# Shaping a nanobody against a HicB-like antitoxin

A phenylalanine on a helix sits at the heart of this site, with two acidic side chains farther back along the same helix and the end of the chain nearby. The target is the HicB-like antitoxin of toxin-antitoxin system domain-containing protein from Faecalibaculum.

Target sequence: MTYQYPAAVFETEDGWTAVFPDLDGLTVSAATMEGLMEACREDMQAFLFAQKAQGAPLPQASGDITAQDVIRRYSLPYASGNMEEITVEA

Starting nanobody (VHH): ELQLVESGGGLVQAGGSLTVSCAASGFTFSSYFMGWSRQAPGKERELVAGITASGFTFYADTVKGRFTISRDNAKNTLYLQMNSLKPEDTAMYYCARLSFSPSNFDYTLDYWGQGTQVTVSG

Co-folded model of the target and the binder:
């Protein structure tokens, strides 16, 4: 089974940060983009595991959300960012 | 040599708090998922808390809201803060290195220490 969720990705002074609007604002940081993508997959897996273990329904993935939407929703200190689709198999 | 050494266990009254810790050596601690598993006599082992390499935490329903897992990658140390302890929390607590199993959609223990006994009276 494959799960996909969008994450807004922002460059920071010390690396990269991603924020998942559909996973309760799950935030992931790493020093490199490659490291960020791996950490996003790992933390997303852990989030979904915890949801399933509690019998909670998995969140609906947003289909048309922009990085600006995520910035506004969470009052983030970034001027711009890019949306990335994060995929894990389960 | 890979080692996980737990400490901080003991006897505590129901409603009390206790922190257990785990010193890790012999591997790159900051790169691994870590967790705490517990086992009481006659019970199956239960993964009670996990933490990813980047710091995301997750908990079993039985301890959620009461236990907090954390890590200090600079000290190669894993912690479990246990609050509002109940007699049913009595168990041997094991520090564990975790791997994710995609086929079972579950975490498995790659390696674990000798454990530290936590006993809750009362």
């Amino acid at each position: 089974m494959t799960y996909q969720y969008p994450a807004a990705v922002f460059e920071t002074e010390d690396g990269w940060t991603a924020v998942f609007p559909d996973l309760d604002g799950l935030t992931v940081s790493a020093a490199t983009m490659e490291g960020l993508m791996e950490a996003c997959r790992e933390d997303m897996q852990a989030f979904l595991f915890a949801q399933k273990a509690q019998g909670a329904p998995l969140p609906q993935a947003s289909g048309d959300i922009t990085a600006q939407d995520v910035i506004r929703r969470y009052s983030l200190p970034y001027a711009s960012g890019n949306m990335e689709e994060i995929t894990v198999e389960a | 040599e890979l080692q996980l050494v737990e400490s901080g266990g003991g006897l505590v009254q129901a409603g009390g708090s206790l922190t257990v810790s785990c010193a890790a050596s012999g591997f790159t601690f900051s790169s691994y998922f870590m967790g705490w598993s517990r086992q009481a006599p006659g019970k199956e082992r239960e993964l009670v808390a996990g933490i990813t390499a980047s710091g995301f935490t997750f908990y079993a329903d039985t301890v959620k809201g009461r236990f907090t897992i954390s890590r200090d990658n600079a000290k190669n140390t894993l912690y479990l803060q246990m609050n509002s302890l109940k007699p049913e929390d009595t168990a041997m607590y094991y520090c564990a290195r975790l791997s994710f199993s995609p086929s079972n959609f579950d975490y498995t223990l790659d390696y674990w220490g000798q454990g530290t006994q936590v006993t809750v009276s009362g």

Every structure here is modelled, and every outcome is a prediction drawn from that model rather than a measurement. Numbering runs sequentially along each chain and follows no antibody scheme. Residues belong to the nanobody unless marked as the target's. Each mutant is made from, and compared with, the incumbent, the best design so far.

## 1. Ser54Arg and Phe105Trp

Ser54 in CDR2 hydrogen-bonds to target Asp43, while Phe105 in CDR3 rests against target Leu48, Phe49, Lys52 and Ala90. What happens when both grow larger?

Result: Computed binding goes down, and the starting design stays. The mutant has no reliable modelled placement, so contacts cannot show which substitution is responsible.

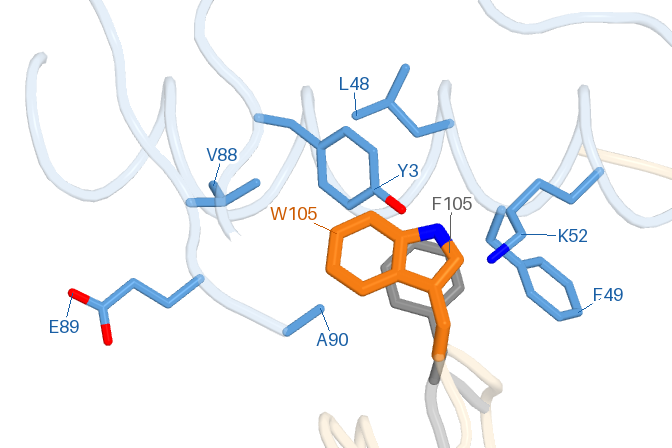
Phe105Trp, with the old side chain in gray, the new one in orange, and target residues including Leu48, Phe49 and Lys52 in blue. These views use one predicted model apiece and draw its polar contacts as dashes; the discussion ignores those that don't recur across predictions.

## 2. Asn104Gly

Asn104 in CDR3 makes no lasting contact with the target. Does removing its side chain matter?

Result: Computed binding goes up, and Asn104Gly is carried forward. Gly104 only grazes target Gln45 and Phe49, but Thr52 and the Ala53 backbone now engage target Glu42, and Phe100 reaches target Ala46. Phe33 eases off target Glu42, and Phe105 leaves target Phe49. A more flexible loop may let the interface settle differently.

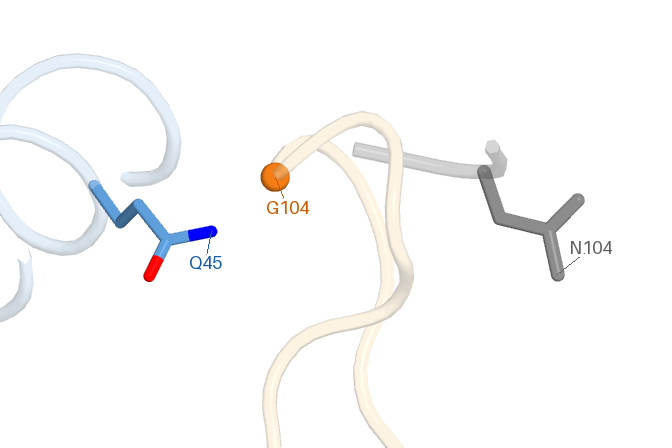
Asn104Gly near target Gln45, with the earlier binder overlaid on the mutant's pose.

## 3. Phe33Ala, Gly104Asn and Phe105Leu

Phe33 in CDR1 brushes target Glu42, and Gly104 skims target Gln45 and Phe49. Phe105 lies against target Tyr3, Leu48, Lys52 and Leu58. What comes of shedding both rings and restoring the asparagine?

Result: This mutant becomes the incumbent, as computed binding goes up. Leu105 keeps target Tyr3, Leu48 and Leu58, a hydrophobic patch that plausibly suits its branched shape. The Asn104 backbone hydrogen-bonds to target Lys52, while Ala33 remains marginal. Pro102 gains target Val88 and Glu89, and Tyr107 gains target Ala46. No single substitution can be credited.

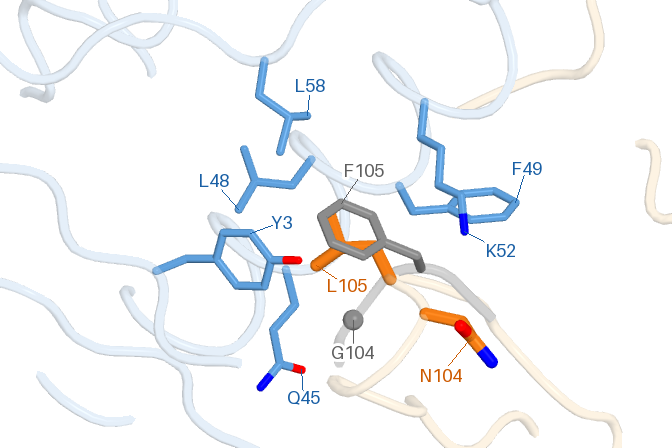
Phe105Leu and Gly104Asn among target Tyr3, Leu48, Lys52 and Leu58.

## 4. Phe56Ser, Phe100Met and Pro102Gln

Phe56 in CDR2 covers target Leu26, Asp43, Ala46 and Phe47. In CDR3, Phe100 meets target Gln45, and Pro102 lies along target Val88, Glu89 and Ala90. How do side chains without rings fare here?

Result: Computed binding goes down sharply, and the incumbent stands. Ser56 hydrogen-bonds to target Asp43 but gives up the hydrophobic contacts. Met100 still meets target Gln45, while Gln102 hardly reaches target Ala90. Lost nonpolar burial is a likely cause.

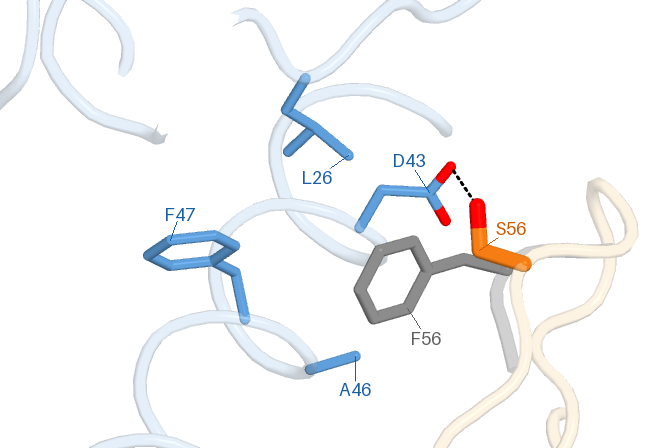
Phe56Ser beside target Leu26, Asp43, Ala46 and Phe47.

## 5. Pro102Ser, Asn104Gly and Asp106Ser

Pro102 sits on the target's last three residues, the Asn104 backbone bonds to target Lys52, and Asp106 grazes target Phe49. What do two serines and a glycine do to this loop?

Result: Computed binding goes down a long way, so none is kept. The bond to target Lys52 disappears, Ser102 makes only faint contact, Leu105 loses target Leu58, and Tyr107 loses target Ala46. New contacts from Phe100 and Ser101 do not compensate. Glycine at 104 helped earlier, so it may be this combination that leaves the loop too loose.

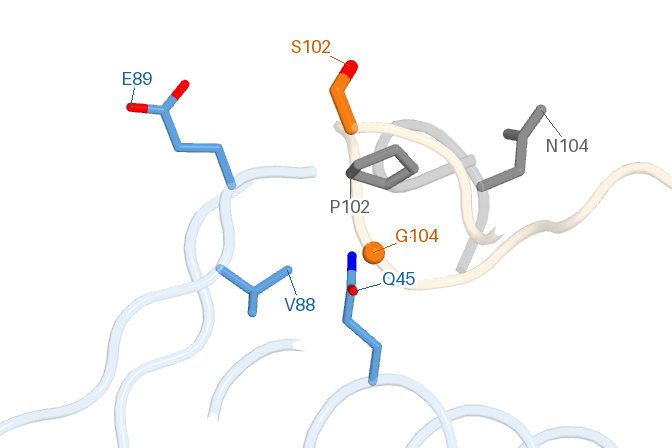
Pro102Ser and Asn104Gly near target Gln45, Val88 and Glu89, with the earlier binder overlaid on the mutant's pose.

## 6. Ser103Ala

Ser103 in CDR3 lightly touches target Ala90. What follows when it loses its hydroxyl?

Result: Computed binding is essentially unchanged, and Ser103 stays. Alanine makes the same faint contact, suggesting that the hydroxyl contributes little.

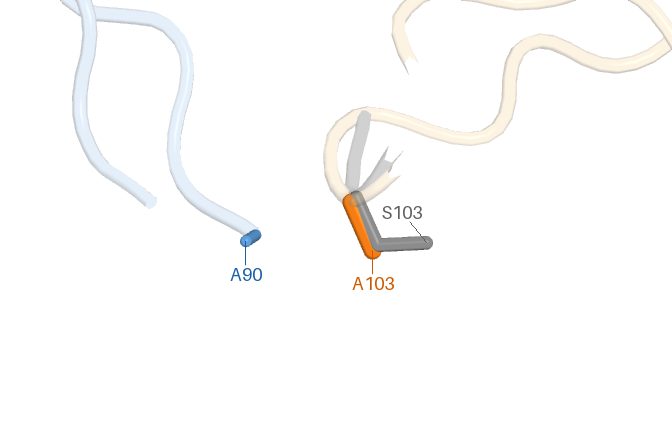
Ser103Ala next to target Ala90.

## 7. Phe29Ser, Ala53Ile and Asn104Gly

Phe29 in CDR1 has no regular partner on the target. The backbones of Ala53 and Asn104 bond to target Glu42 and Lys52, respectively. What is the effect of a substitution in each CDR?

Result: The incumbent remains, because computed binding goes down steeply. No dependable pose emerges to explain why. Isoleucine might crowd CDR2, or Phe29 might support the nanobody's own fold.

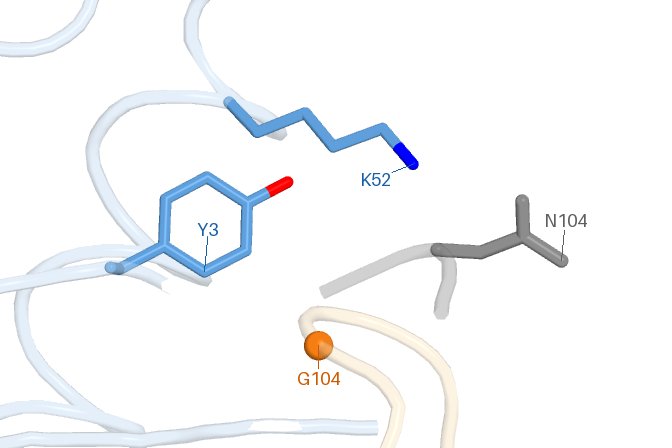
Asn104Gly with target Tyr3 and Lys52, the mutant overlaid on the earlier design's pose.

## 8. Pro102Tyr

Pro102 lies against target Val88, Glu89 and Ala90. How does a large aromatic side chain compare?

Result: Computed binding goes down heavily, and proline is retained. Tyr102 keeps those partners and adds a hydrogen bond to target Gln45, but Leu105 loses target Leu48. The bulky ring probably shifts the loop at the expense of its hydrophobic anchor.

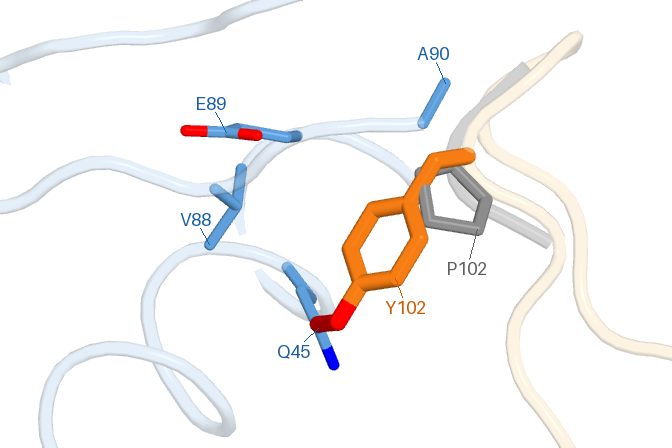
Pro102Tyr with target Gln45, Val88, Glu89 and Ala90.

## 9. Ala53Asn, Phe56Leu and Ser103Trp

Ala53 bonds through its backbone to target Glu42, Phe56 spans target Leu26, Asp43, Ala46 and Phe47, and Ser103 skims target Ala90. What if the small residues grow and the large one shrinks?

Result: Computed binding goes down by a wide margin, and the mutant is dropped. Asn53 touches target Glu42 without the backbone bond, and Leu56 no longer reaches target Ala46 or Phe47. These CDR2 losses may outweigh anything Trp103 gains by leaning on target Ala90.

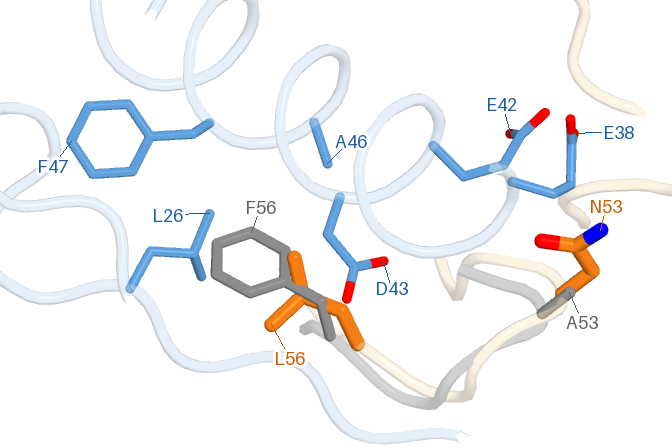
Phe56Leu and Ala53Asn around target Leu26, Glu42, Asp43, Ala46 and Phe47.

## 10. Asn104Ser and Tyr107Val

Asn104 holds target Lys52 through its backbone, and Tyr107 in CDR3 rests on target Ala46 and Phe49. Where does trimming both lead?

Result: Computed binding goes up, and both substitutions join the incumbent. Ser104 preserves the backbone bond, and Val107 stays on target Phe49. Phe100 spreads onto target Glu42 and Ala46, and framework Asp61 meets target Gln54, while Pro102 loosens from the target's tail. Smaller side chains may let the nanobody sit closer to the helix, though neither substitution is tested alone.

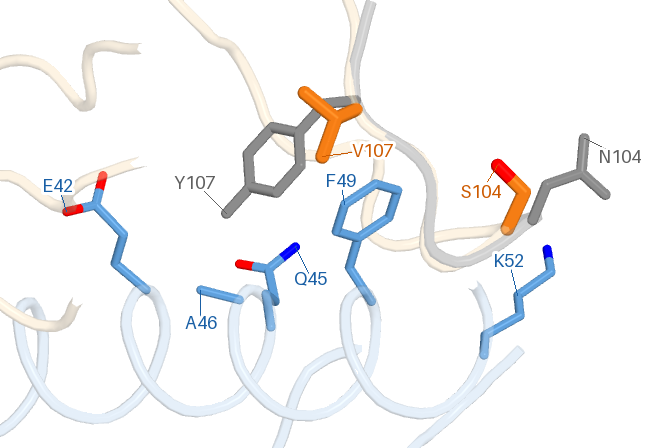
Tyr107Val and Asn104Ser along target Glu42, Gln45, Ala46, Phe49 and Lys52.

## 11. Ala33Arg

Ala33 just brushes target Glu42. What does a long, positively charged side chain do here?

Result: Computed binding goes down markedly, so alanine stays. The nanobody adopts a different pose, in which Arg33 forms a salt bridge with target Asp24 and a hydrogen bond to target Gln51. Arginine may not fit the original arrangement, despite the acid nearby.

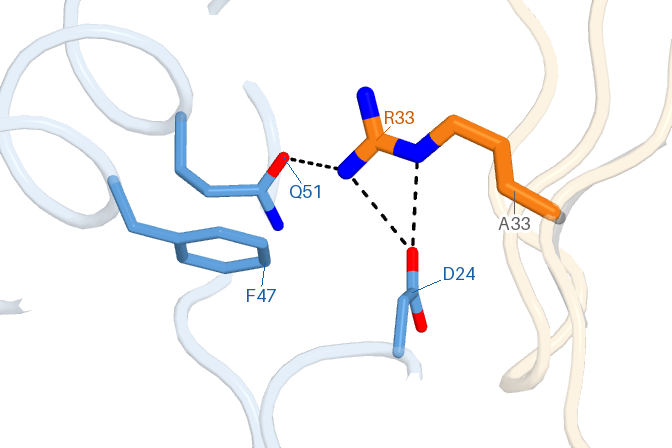
Ala33Arg with target Asp24, Phe47 and Gln51, the earlier binder overlaid on the mutant's pose.

## 12. Pro102Phe and Ser103Leu

Pro102 now only skims target Met1, Tyr3, Gln45, Val88 and Glu89, while Ser103 sits against target Ala90. How does a more hydrophobic loop tip perform?

Result: Neither substitution is kept, since computed binding goes down. Phe102 forms a backbone-to-backbone hydrogen bond with target Ala90, but Leu103 scarcely contacts that residue. As with tyrosine at 102, bulk may distort the loop.

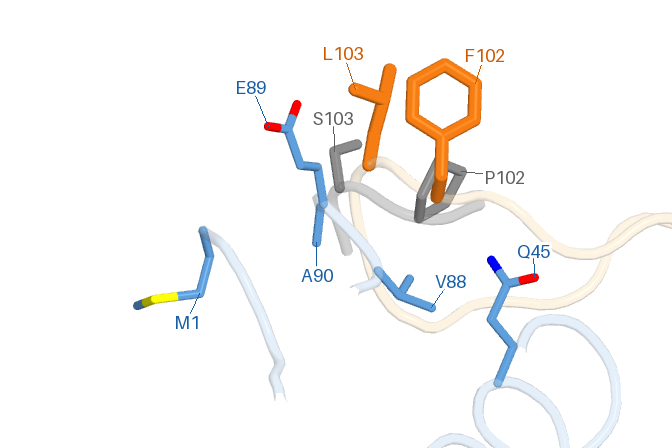
Pro102Phe and Ser103Leu near target Met1, Gln45, Val88, Glu89 and Ala90.

## 13. Thr52Ile, Phe100Trp and Asp106Met

Thr52 in CDR2 touches target Glu42 and hydrogen-bonds to target Asp43. Phe100 covers target Glu42, Gln45 and Ala46, and Asp106 grazes target Phe49 and Lys52. What happens with larger, mostly nonpolar replacements?

Result: Computed binding goes down drastically, leaving the incumbent in place. The mutant cannot be positioned with confidence. Isoleucine lacks a hydroxyl for target Asp43, which is one possible cause among the three changes.

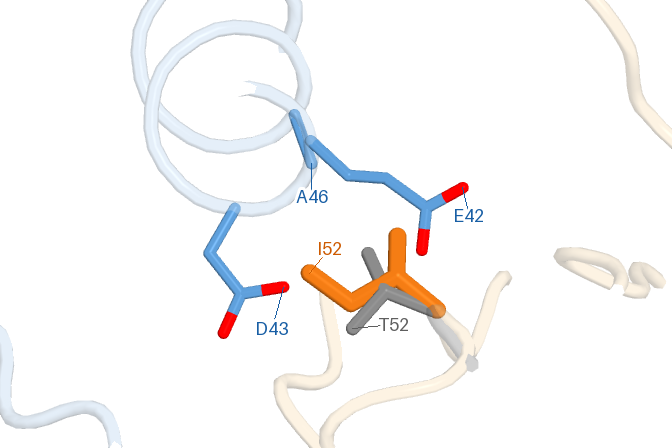
Thr52Ile by target Glu42, Asp43 and Ala46, with the mutant overlaid on the earlier design's pose.

## 14. Thr52Val, Tyr59Gln and Val107Leu

Thr52 bonds to target Asp43, Tyr59 in CDR2 brushes target Gln54, and Val107 leans on target Phe49. Valine has nearly the shape of threonine, so how does this set compare?

Result: Computed binding goes far down, and the set is discarded. There is no trustworthy pose to interpret. Both mutants that remove the Thr52 hydroxyl fare badly, which suggests a role for it without isolating one.

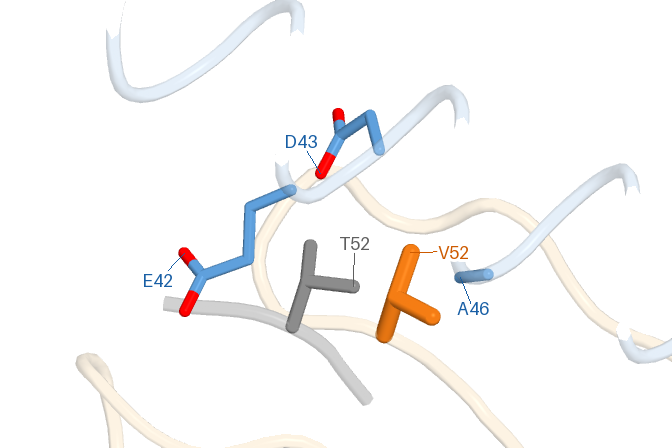
Thr52Val beside target Glu42, Asp43 and Ala46.

## 15. Phe100Trp and Leu105Phe

Phe100 lies across target Glu42, Gln45 and Ala46, and Leu105 nestles among target Tyr3, Leu48 and Leu58. What does enlarging both bring?

Result: Computed binding goes down, and the incumbent holds. Trp100 adds a hydrogen bond to target Glu42 and reaches target Phe49, while Phe105 keeps leucine's partners. Target Ala90 gains a backbone bond with Pro102 and loses its contact with Ser103. These contacts do not readily explain the decline.

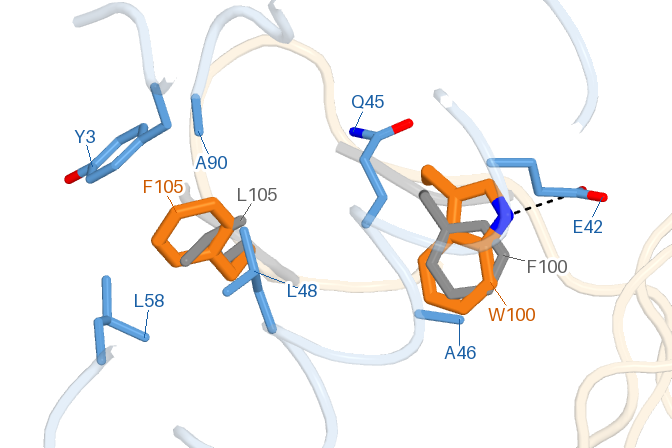
Leu105Phe and Phe100Trp with target Tyr3, Glu42, Gln45, Ala46, Leu48 and Leu58.

## 16. Pro102Ser

Pro102 makes only glancing contacts with the target's two ends and its Gln45. What does serine do on its own?

Result: Computed binding holds about level, and proline stays. Ser102 hydrogen-bonds to the backbone of target Glu89, while Ser103 loses target Ala90, perhaps an even trade. In this background, a small residue seems sufficient at 102.

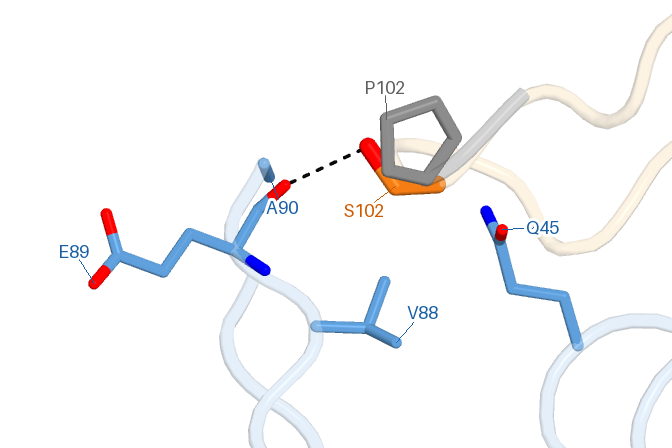
Pro102Ser near target Gln45, Val88, Glu89 and Ala90.

## Which design comes out on top?

Mutant 10 is the best overall, with predicted binding far above the start and a confidently modelled interface. It differs from the start by Phe33Ala, Asn104Ser, Phe105Leu and Tyr107Val.

Final sequence: ELQLVESGGGLVQAGGSLTVSCAASGFTFSSYAMGWSRQAPGKERELVAGITASGFTFYADTVKGRFTISRDNAKNTLYLQMNSLKPEDTAMYYCARLSFSPSSLDVTLDYWGQGTQVTVSG

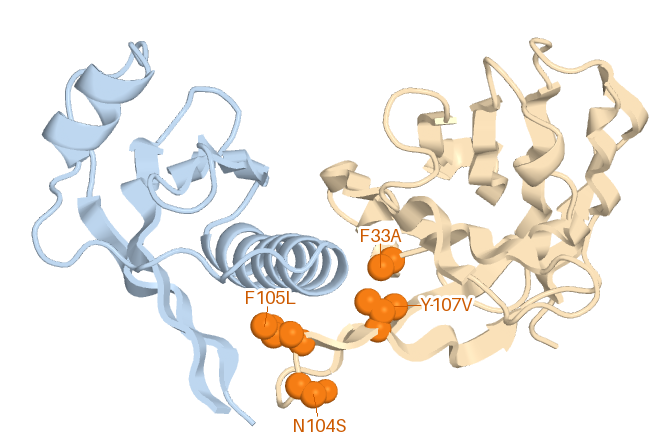
The whole final complex, with the target in pale blue, the binder in pale orange, and side chains that differ from the start as orange spheres.

## What does this target want from a binder?

In CDR2, the predictions favor small residues facing the target's acids. Thr52 and Ser54 hydrogen-bond to target Asp43, and the Ala53 backbone bonds to target Glu42. Beside them, an aromatic ring at 56 covers target Leu26, Ala46 and Phe47 more fully than serine or leucine does. These preferences are inferred from mutants with several substitutions.

Target Phe49 is surrounded by hydrophobic side chains from framework Leu47, Phe58 and Val107. In CDR3, the favored combination has phenylalanine at 100 on the helix, leucine at 105 against target Tyr3, Leu48 and Leu58, and a backbone bond from 104 to target Lys52, which either serine or asparagine can supply. The loop tip does best when small, with proline or serine at 102 and serine or alanine at 103.

The predictions disfavor arginine at 33, aromatic rings at 102, and combinations that enlarge 100 or 105 or strip the hydroxyls from 52 or 54. An added hydrogen bond or salt bridge does not by itself raise computed binding, and the favored designs keep the polar contacts of CDR2 and the hydrophobic fit of CDR3 together.